# Designing a minibinder against S-adenosylmethionine decarboxylase

The target is the S-adenosylmethionine decarboxylase proenzyme from Candidatus Marsarchaeota group 2, the precursor of an enzyme of polyamine synthesis.

Target sequence: MSGGAEMVSGRHVMVELYGCCYKTLSDLELIKQILIDIATRLGSRILSEHFVKLDPGISGVLVIGESHISIHTWPEKSYASIDIYTCNKSSDLDEALLFVKKRFNPIQQCALLVERGLPEGFRVTEMKWGESHIEKSEMAQHVRE

The binder is a 67-residue miniprotein that meets the target with two helices and a loop.

Starting sequence: MRFRVTPDFDAISALSPELKQLFADLLQEIVDMAAELEDENPKLFQAVINAAERSAEGYGLRFERID

The predicted pose of the binder on its target:
């Protein structure tokens, strides 16, 4: 536990990608490069890389600054999930999500944004891809008493 | 419904034991927060729980219902 740390608002984005190409989801080097590119777009320093091939899928985590980017693929289901946890401003996150869609070219995608450590508690936002932007619709807000 | 997220140190994972604990703690906070949504927004509750369970599987964590 770092001494003197103050509560910092954290953002956790859970991305679901459906209908992705088998070859893309089973290519370890491609998956690794995509995560590195996400980190670059977030302006994040990569501290370590952890990837494993789980027959036939891939599980990978990049540790970045005070957060992480992870991916788990199921090529046999044409499905992948990506987790992004970051304290960065939302504009960088939107660009990273647009990049994700471009690289994976899924048939269907969705994401949930969970914001924690807010003065009022927590917030959950549904994120959807528009043509060139990310649309956000607040799904729930819990006020701590 | 309540869930417990704990490291599974025998599961194959990209995460070290220390990172498994950190991610288990992160997901535990998310599932605990989601429990507060169950009555007022059960569909959102289930969506968050499903996503957390998939993440736990990928991280090599144990995800168990405890009530």
């Amino acid at each position: 536990m770092s001494g003197g740390a103050e509560m910092v608002s954290g953002r956790h984005v859970m991305v679901e990608l459906y209908g992705c190409c088998y070859k893309t989801l089973s290519d370890l080097e491609l998956i690794k490069q995509i995560l590195i590119d996400i980190a670059t777009r977030l302006g994040s320093r990569i501290l370590s890389e952890h990837f494993v091939k789980l027959d036939p899928g891939i599980s990978g985590v990049l540790v970045i600054g005070e957060s992480h980017i992870s991916i788990h693929t199921w090529p046999e289901k044409s499905y992948a999930s990506i987790d992004i946890y970051t304290c960065n401003k939302s504009s960088d996150l939107d660009e990273a999500l647009l990049f994700v869609k471009k690289r994976f070219n899924p048939i269907q995608q969705c994401a949930l944004l969970v914001e924690r450590g807010l003065p009022e508690g927590f917030r959950v936002t549904e994120m959807k891809w528009g043509e060139s932007h990310i649309e956000k619709s607040e799904m729930a807000q819990h006020v701590r008493e | 419904m309540r869930f417990r997220v704990t490291p599974d140190f025998d599961a194959i994972s990209a995460l070290s034991p220390e990172l498994k604990q950190l991610f288990a703690d992160l997901l535990q906070e998310i599932v605990d927060m989601a429990a507060e949504l169950e009555d007022e927004n059960p569909k959102l509750f289930q969506a968050v729980i499903n996503a957390a369970e998939r993440s736990a599987e990928g991280y090599g964590l144990r995800f168990e219902r405890i009530d």

The site lies almost entirely on the target's strands. It offers hydrophobic side chains such as M14, V61, L112 and F122, polar ones such as S70 and H72, and the charges of E16, D83 and R116.

All structures and binding effects here are computed, and none has been measured. Each design makes one or two replacements in the incumbent, the best binder up to that point, and is compared with it.

## Design 1: L15->Q and L37->G

With L15->Q and L37->G, predicted association with the target seems to hold. Binder L15, in the loop, packs against target V61, whereas glutamine only grazes that area. In helix 1, glycine gives up the contact of L37 with target F122. Binder A14 meanwhile gains a backbone hydrogen bond to target S59, which may offset the losses. The starting sequence remains the incumbent.

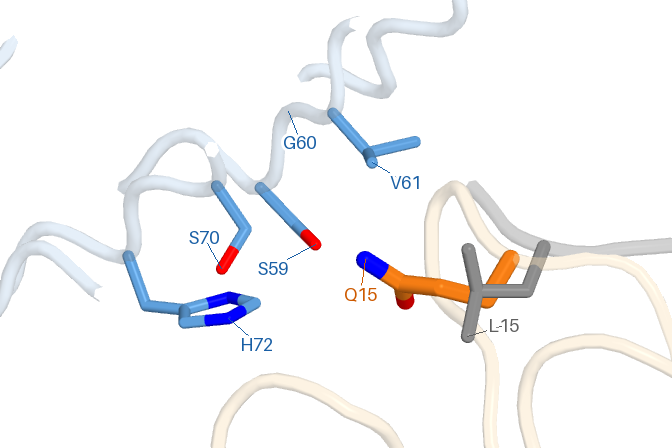
L15->Q near target S59, V61 and H72, with the old side chain gray, the new one orange and target residues blue. Here and below, any dashes link polar atoms that lie close in one sampled model; some don't hold up in repeat predictions, and the text doesn't count them.

## Design 2: A47->F

Benchmarked against the incumbent, the A47->F variant ranks about equally for predicted binding. The helix 2 alanine scarcely reaches target L112, while phenylalanine packs against target E16, C110 and L112. There is room for a ring, but extra contact need not bring a benefit, and the replacement is not kept.

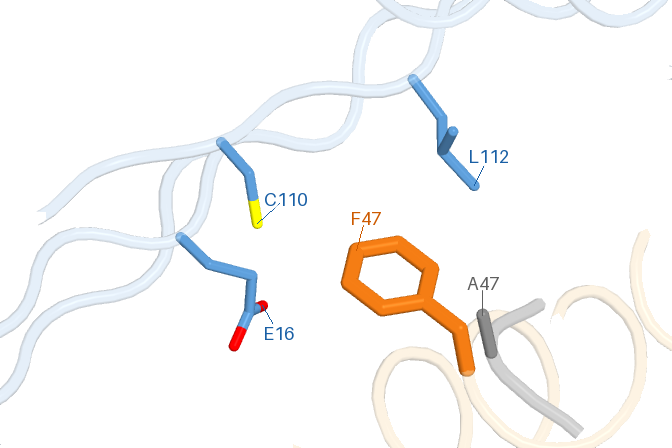
A47->F beside target E16, C110 and L112.

## Design 3: S55->R

The S55->R variant is expected to bind far more tightly than the incumbent. The helix 2 serine makes a hydrogen bond to target D83. Arginine reaches further, packing on target M14 and D83, forming salt bridges with E16 and D83, and donating hydrogen bonds to the backbone of V15 and I82.

Its flat, positively charged guanidinium group can serve several acceptors at once, which probably explains the gain in this acidic spot. This design becomes the incumbent.

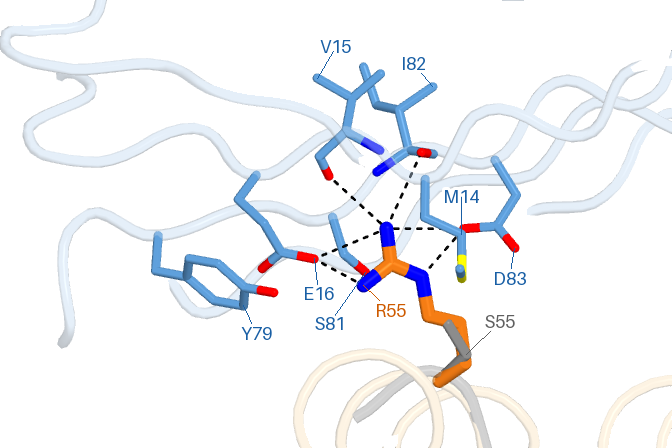
S55->R among target M14, V15, E16, I82 and D83.

## Design 4: L26->Q

With L26->Q, modelled association appears unchanged. In the incumbent, this helix 1 leucine only brushes target H12 and H68, and glutamine is similarly loose against H68 and Y85. A side chain so lightly engaged presumably has little to lose by becoming polar. L26 stays.

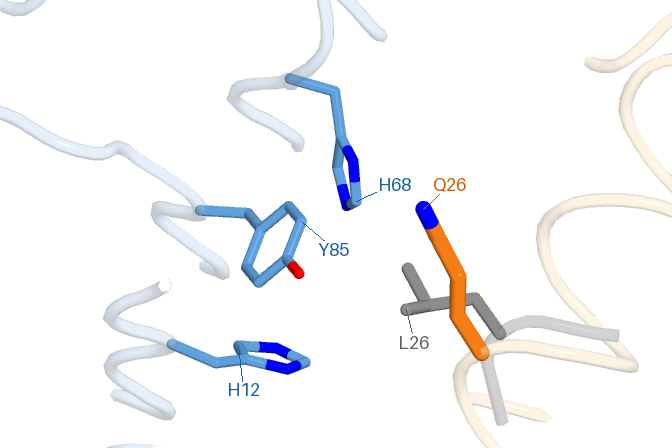
L26->Q near target H12, H68 and Y85.

## Design 5: L22->W and L44->E

Against the incumbent, the variant with L22->W and L44->E ranks far lower for predicted binding. Tryptophan gives a previously unengaged helix 1 position a contact with target H68. In helix 2, L44 packs on target V124, M139 and A140, and glutamate loses V124. A charge on this hydrophobic patch is a plausible cost, though the pair alone cannot assign blame. Neither replacement is kept.

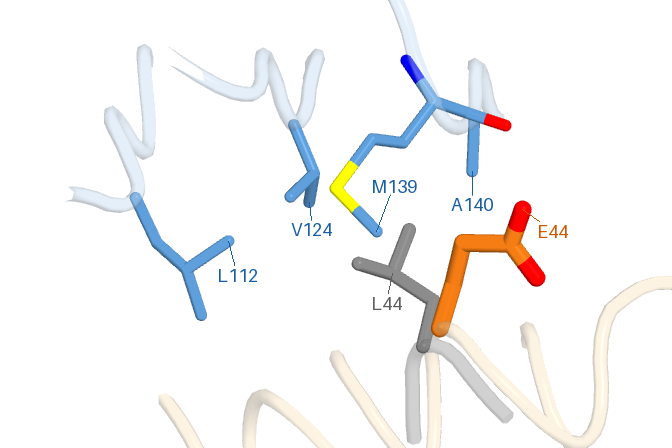
L44->E beside target L112, V124, M139 and A140.

## Design 6: Y59->D

The Y59->D variant is expected to bind less tightly than the incumbent. The helix 2 tyrosine packs on target V61, S70 and H72 and hydrogen-bonds to S70. Aspartate offers only a hydrogen bond to H72, and the backbone bond from binder G58 to target S59 also disappears. A short polar group seems a poor substitute for a ring that covers surface, so Y59 stays.

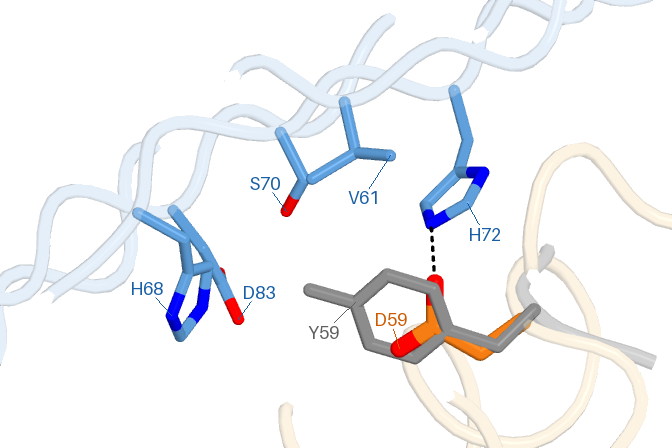
Y59->D near target V61, S70 and H72.

## Design 7: L19->I and E29->M

With L19->I and E29->M, both in helix 1, predicted association deteriorates sharply. L19 packs on target H50, but isoleucine merely skims target V61. Methionine lies against target R116 without the salt bridge that E29 makes. The binder's loop also loses packing on target H50, F51 and L54. Either replacement could be responsible, and both are dropped.

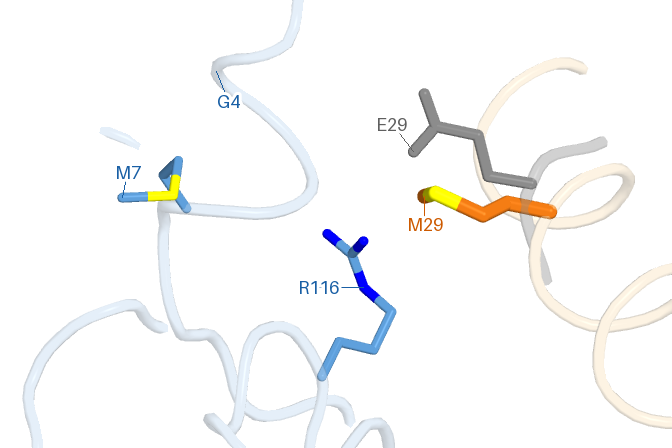
E29->M with target G4, M7 and R116.

## Design 8: R55->I

Compared with the incumbent, the R55->I variant ranks far lower for computed binding. Isoleucine still packs on target M14 and D83, but it can make neither the salt bridges nor the hydrogen bonds to the target's backbone. This suggests that arginine's value lies mainly in its polar tip, and R55 is retained.

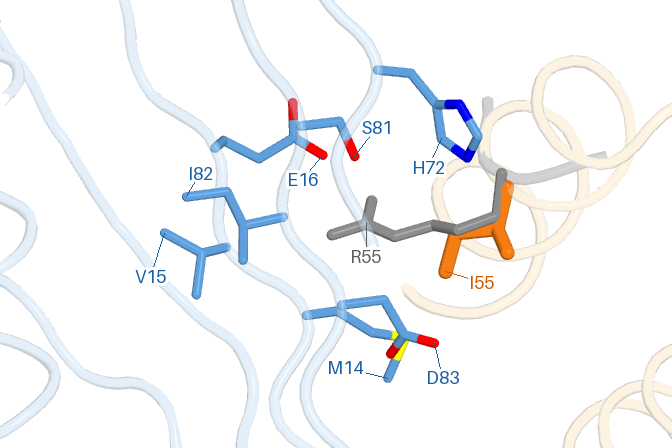
R55->I among target M14, V15, E16, I82 and D83.

## Design 9: R55->N

The R55->N variant is predicted to bind far less tightly than the incumbent. Its placement on the target is too uncertain for contacts to be read. Asparagine can donate hydrogen bonds, but it is short and neutral, so it probably cannot bridge target E16 and D83 as arginine does. The incumbent stands.

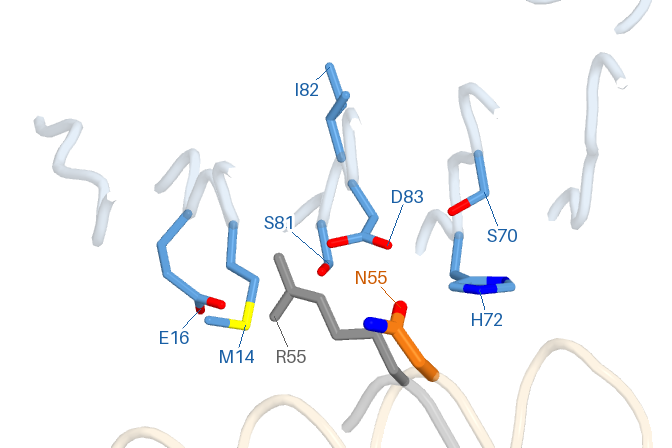
R55->N with target M14, E16 and D83.

## Design 10: L44->E

With L44->E alone, modelled association weakens greatly. As in design 5, glutamate keeps target M139 and A140 but loses V124. This replacement is therefore enough to cause a large drop without L22->W. The likely reason is that a carboxylate sheds water here and finds no charged partner in return. L44 stays.

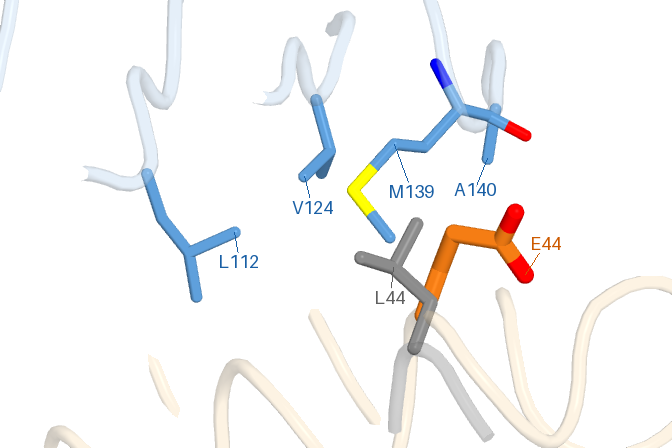
L44->E against target V124, M139 and A140.

## Design 11: R55->K

Benchmarked against the incumbent, the R55->K variant ranks far lower for predicted binding. No reliable bound arrangement emerges, so the explanation must rest on chemistry. Lysine keeps the charge and much of the length, but its compact amino group lacks the spread of donors with which arginine reaches both the target's acids and its backbone. Positive charge alone appears insufficient, and R55 remains.

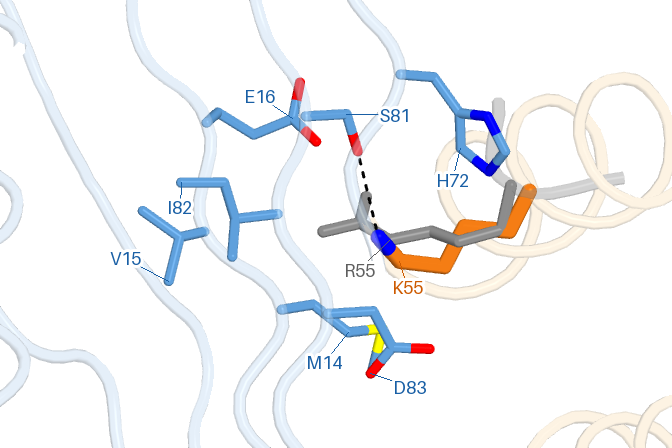
R55->K with target V15, E16, I82 and D83.

## Design 12: E29->H

The E29->H variant is expected to bind less tightly than the incumbent. Histidine packs on target R116 and hydrogen-bonds to it, but being mostly neutral, it cannot reproduce the salt bridge. Methionine lost the same bridge in design 7, and both results fit a preference for negative charge opposite R116. E29 is kept.

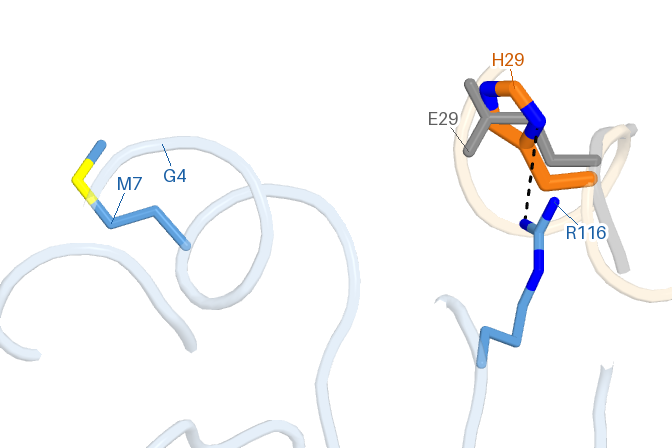
E29->H with target G4, M7 and R116.

## Design 13: E18->Q and E36->T

With E18->Q and E36->T, both in helix 1, predicted association seems to hold. Binder position 18 has no lasting target contact with either side chain. E36 packs on target F122 and H142 and hydrogen-bonds to H142, while the shorter threonine hardly reaches them. These contacts appear dispensable, or are offset by new packing from binder M33 and L37. The incumbent is unchanged.

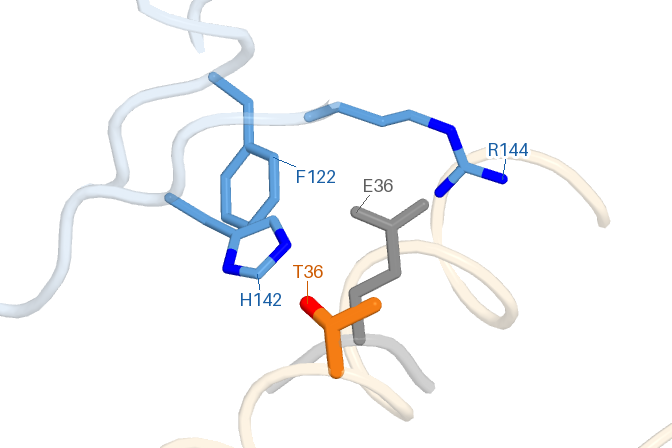
E36->T near target F122, H142 and R144.

## Design 14: A14->V and V48->L

Set against the incumbent, the variant with A14->V and V48->L ranks higher for predicted binding. In the binder's loop, valine keeps alanine's contacts with target H50 and F51 and adds V52, S59 and V61. In helix 2, leucine packs on target L112, which V48 only grazes.

Both replacements modestly enlarge a hydrophobic side chain and plausibly improve the fit, even though binder I12, L15 and L19 lose packing. Their separate shares are unknown, and both pass into the new incumbent.

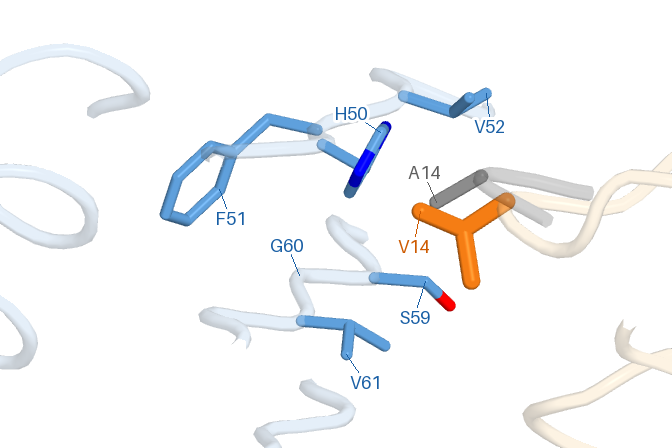
A14->V against target H50, F51, V52, S59 and V61.

## Design 15: L15->F

The L15->F variant is expected to bind less tightly than the new incumbent. Binder L15 now makes only glancing contact with target V61, while phenylalanine packs on H50, S59 and V61. However, binder V14 loses target H50, F51 and S59. The ring seems to compete with its neighbor for the same surface, and it is not kept.

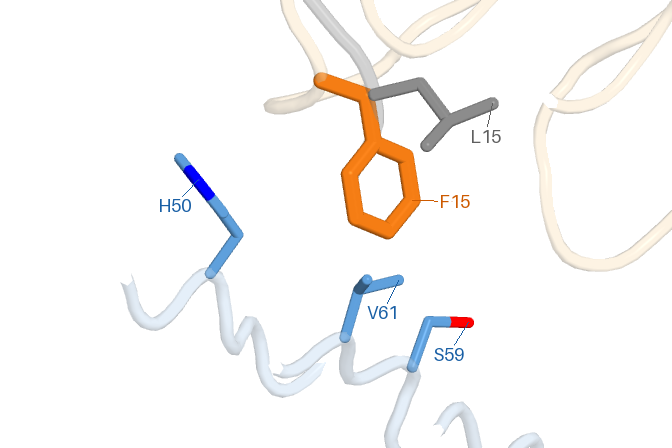
L15->F beside target H50, S59 and V61.

## Design 16: V14->I and E57->L

With V14->I and E57->L, computed association deteriorates greatly. In the loop, isoleucine keeps target H50 and V52 but loses F51, S59 and V61. In helix 2, leucine packs on target W74 as glutamate does, and neighboring G58 loses its backbone hydrogen bond to target S59. Isoleucine may be too bulky for its niche, but the effects cannot be separated. Both are dropped.

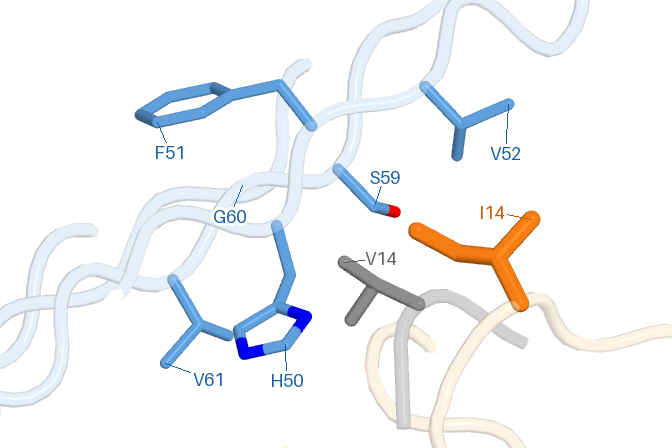
V14->I with target H50, F51, V52, S59 and V61.

## Design 17: Y59->D

Benchmarked against the incumbent, which now carries V14 and L48, the Y59->D variant again ranks lower for predicted binding. Tyrosine's packing on target S70 and H72 and its hydrogen bond to S70 give way to a hydrogen bond to H72. Binder G58 once more loses its bond to target S59. The same pattern in both backgrounds suggests that the ring helps seat this part of helix 2, and Y59 stays.

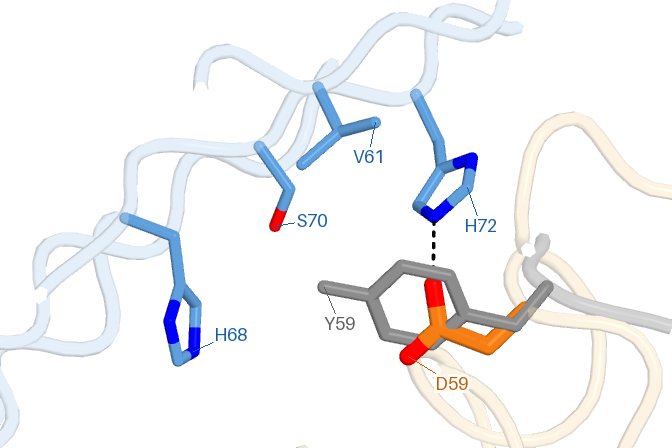
Y59->D with target V61, H68, S70 and H72.

## Design 18: G58->S

The G58->S variant is predicted to bind far less tightly than the incumbent. Glycine lets the backbone of helix 2 hydrogen-bond to target S59 and H72. Serine packs on H72 but loses those bonds, and binder R55 loses its bond to the backbone of target I82. Even a small side chain seems to hold the helix away from the target, so G58 is retained.

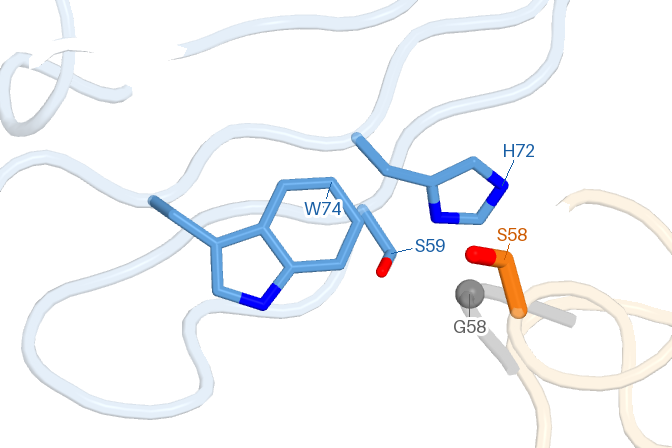
G58->S near target S59, H72 and W74.

## The resulting binder

The best overall is design 14, which carries S55->R, A14->V and V48->L. Its interface is modelled with confidence, and it ranks far above the starting sequence for predicted binding.

Final sequence: MRFRVTPDFDAISVLSPELKQLFADLLQEIVDMAAELEDENPKLFQALINAAERRAEGYGLRFERID

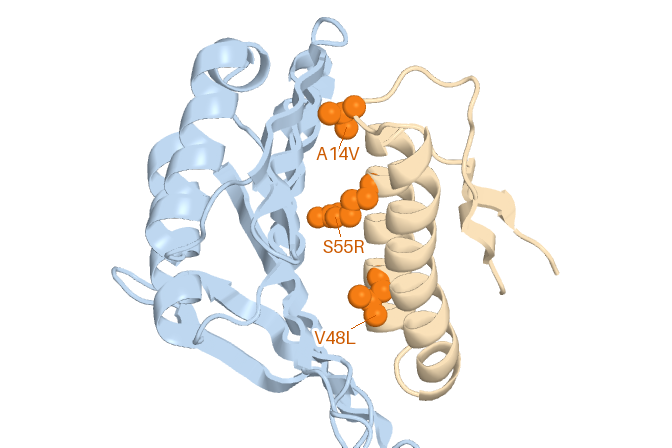
The whole final complex, with the target pale blue, the binder pale orange and the side chains that differ from the start as orange spheres.

## What this target wants from a binder

The predictions favor an interface centered on helix 2. Binder position 55 calls for arginine, which engages target E16, D83 and the nearby backbone; serine, isoleucine, asparagine and lysine all fare much worse. Glycine at 58 allows a close backbone approach, and tyrosine at 59 covers target S70 and H72.

Around this center, the predictions favor leucine at binder position 44 against target V124 and M139, and glutamate at 29 opposite target R116. Valine at 14 and leucine at 48 are favored as a pair. Binder positions 18, 26, 36, 37 and 47 appear more tolerant, though some were changed only alongside another.

They argue against a negative charge at binder position 44 or 59, even a small side chain at 58, and a ring at 15 beside V14. Added contact seems worthwhile only when it suits the local chemistry and leaves neighboring residues seated.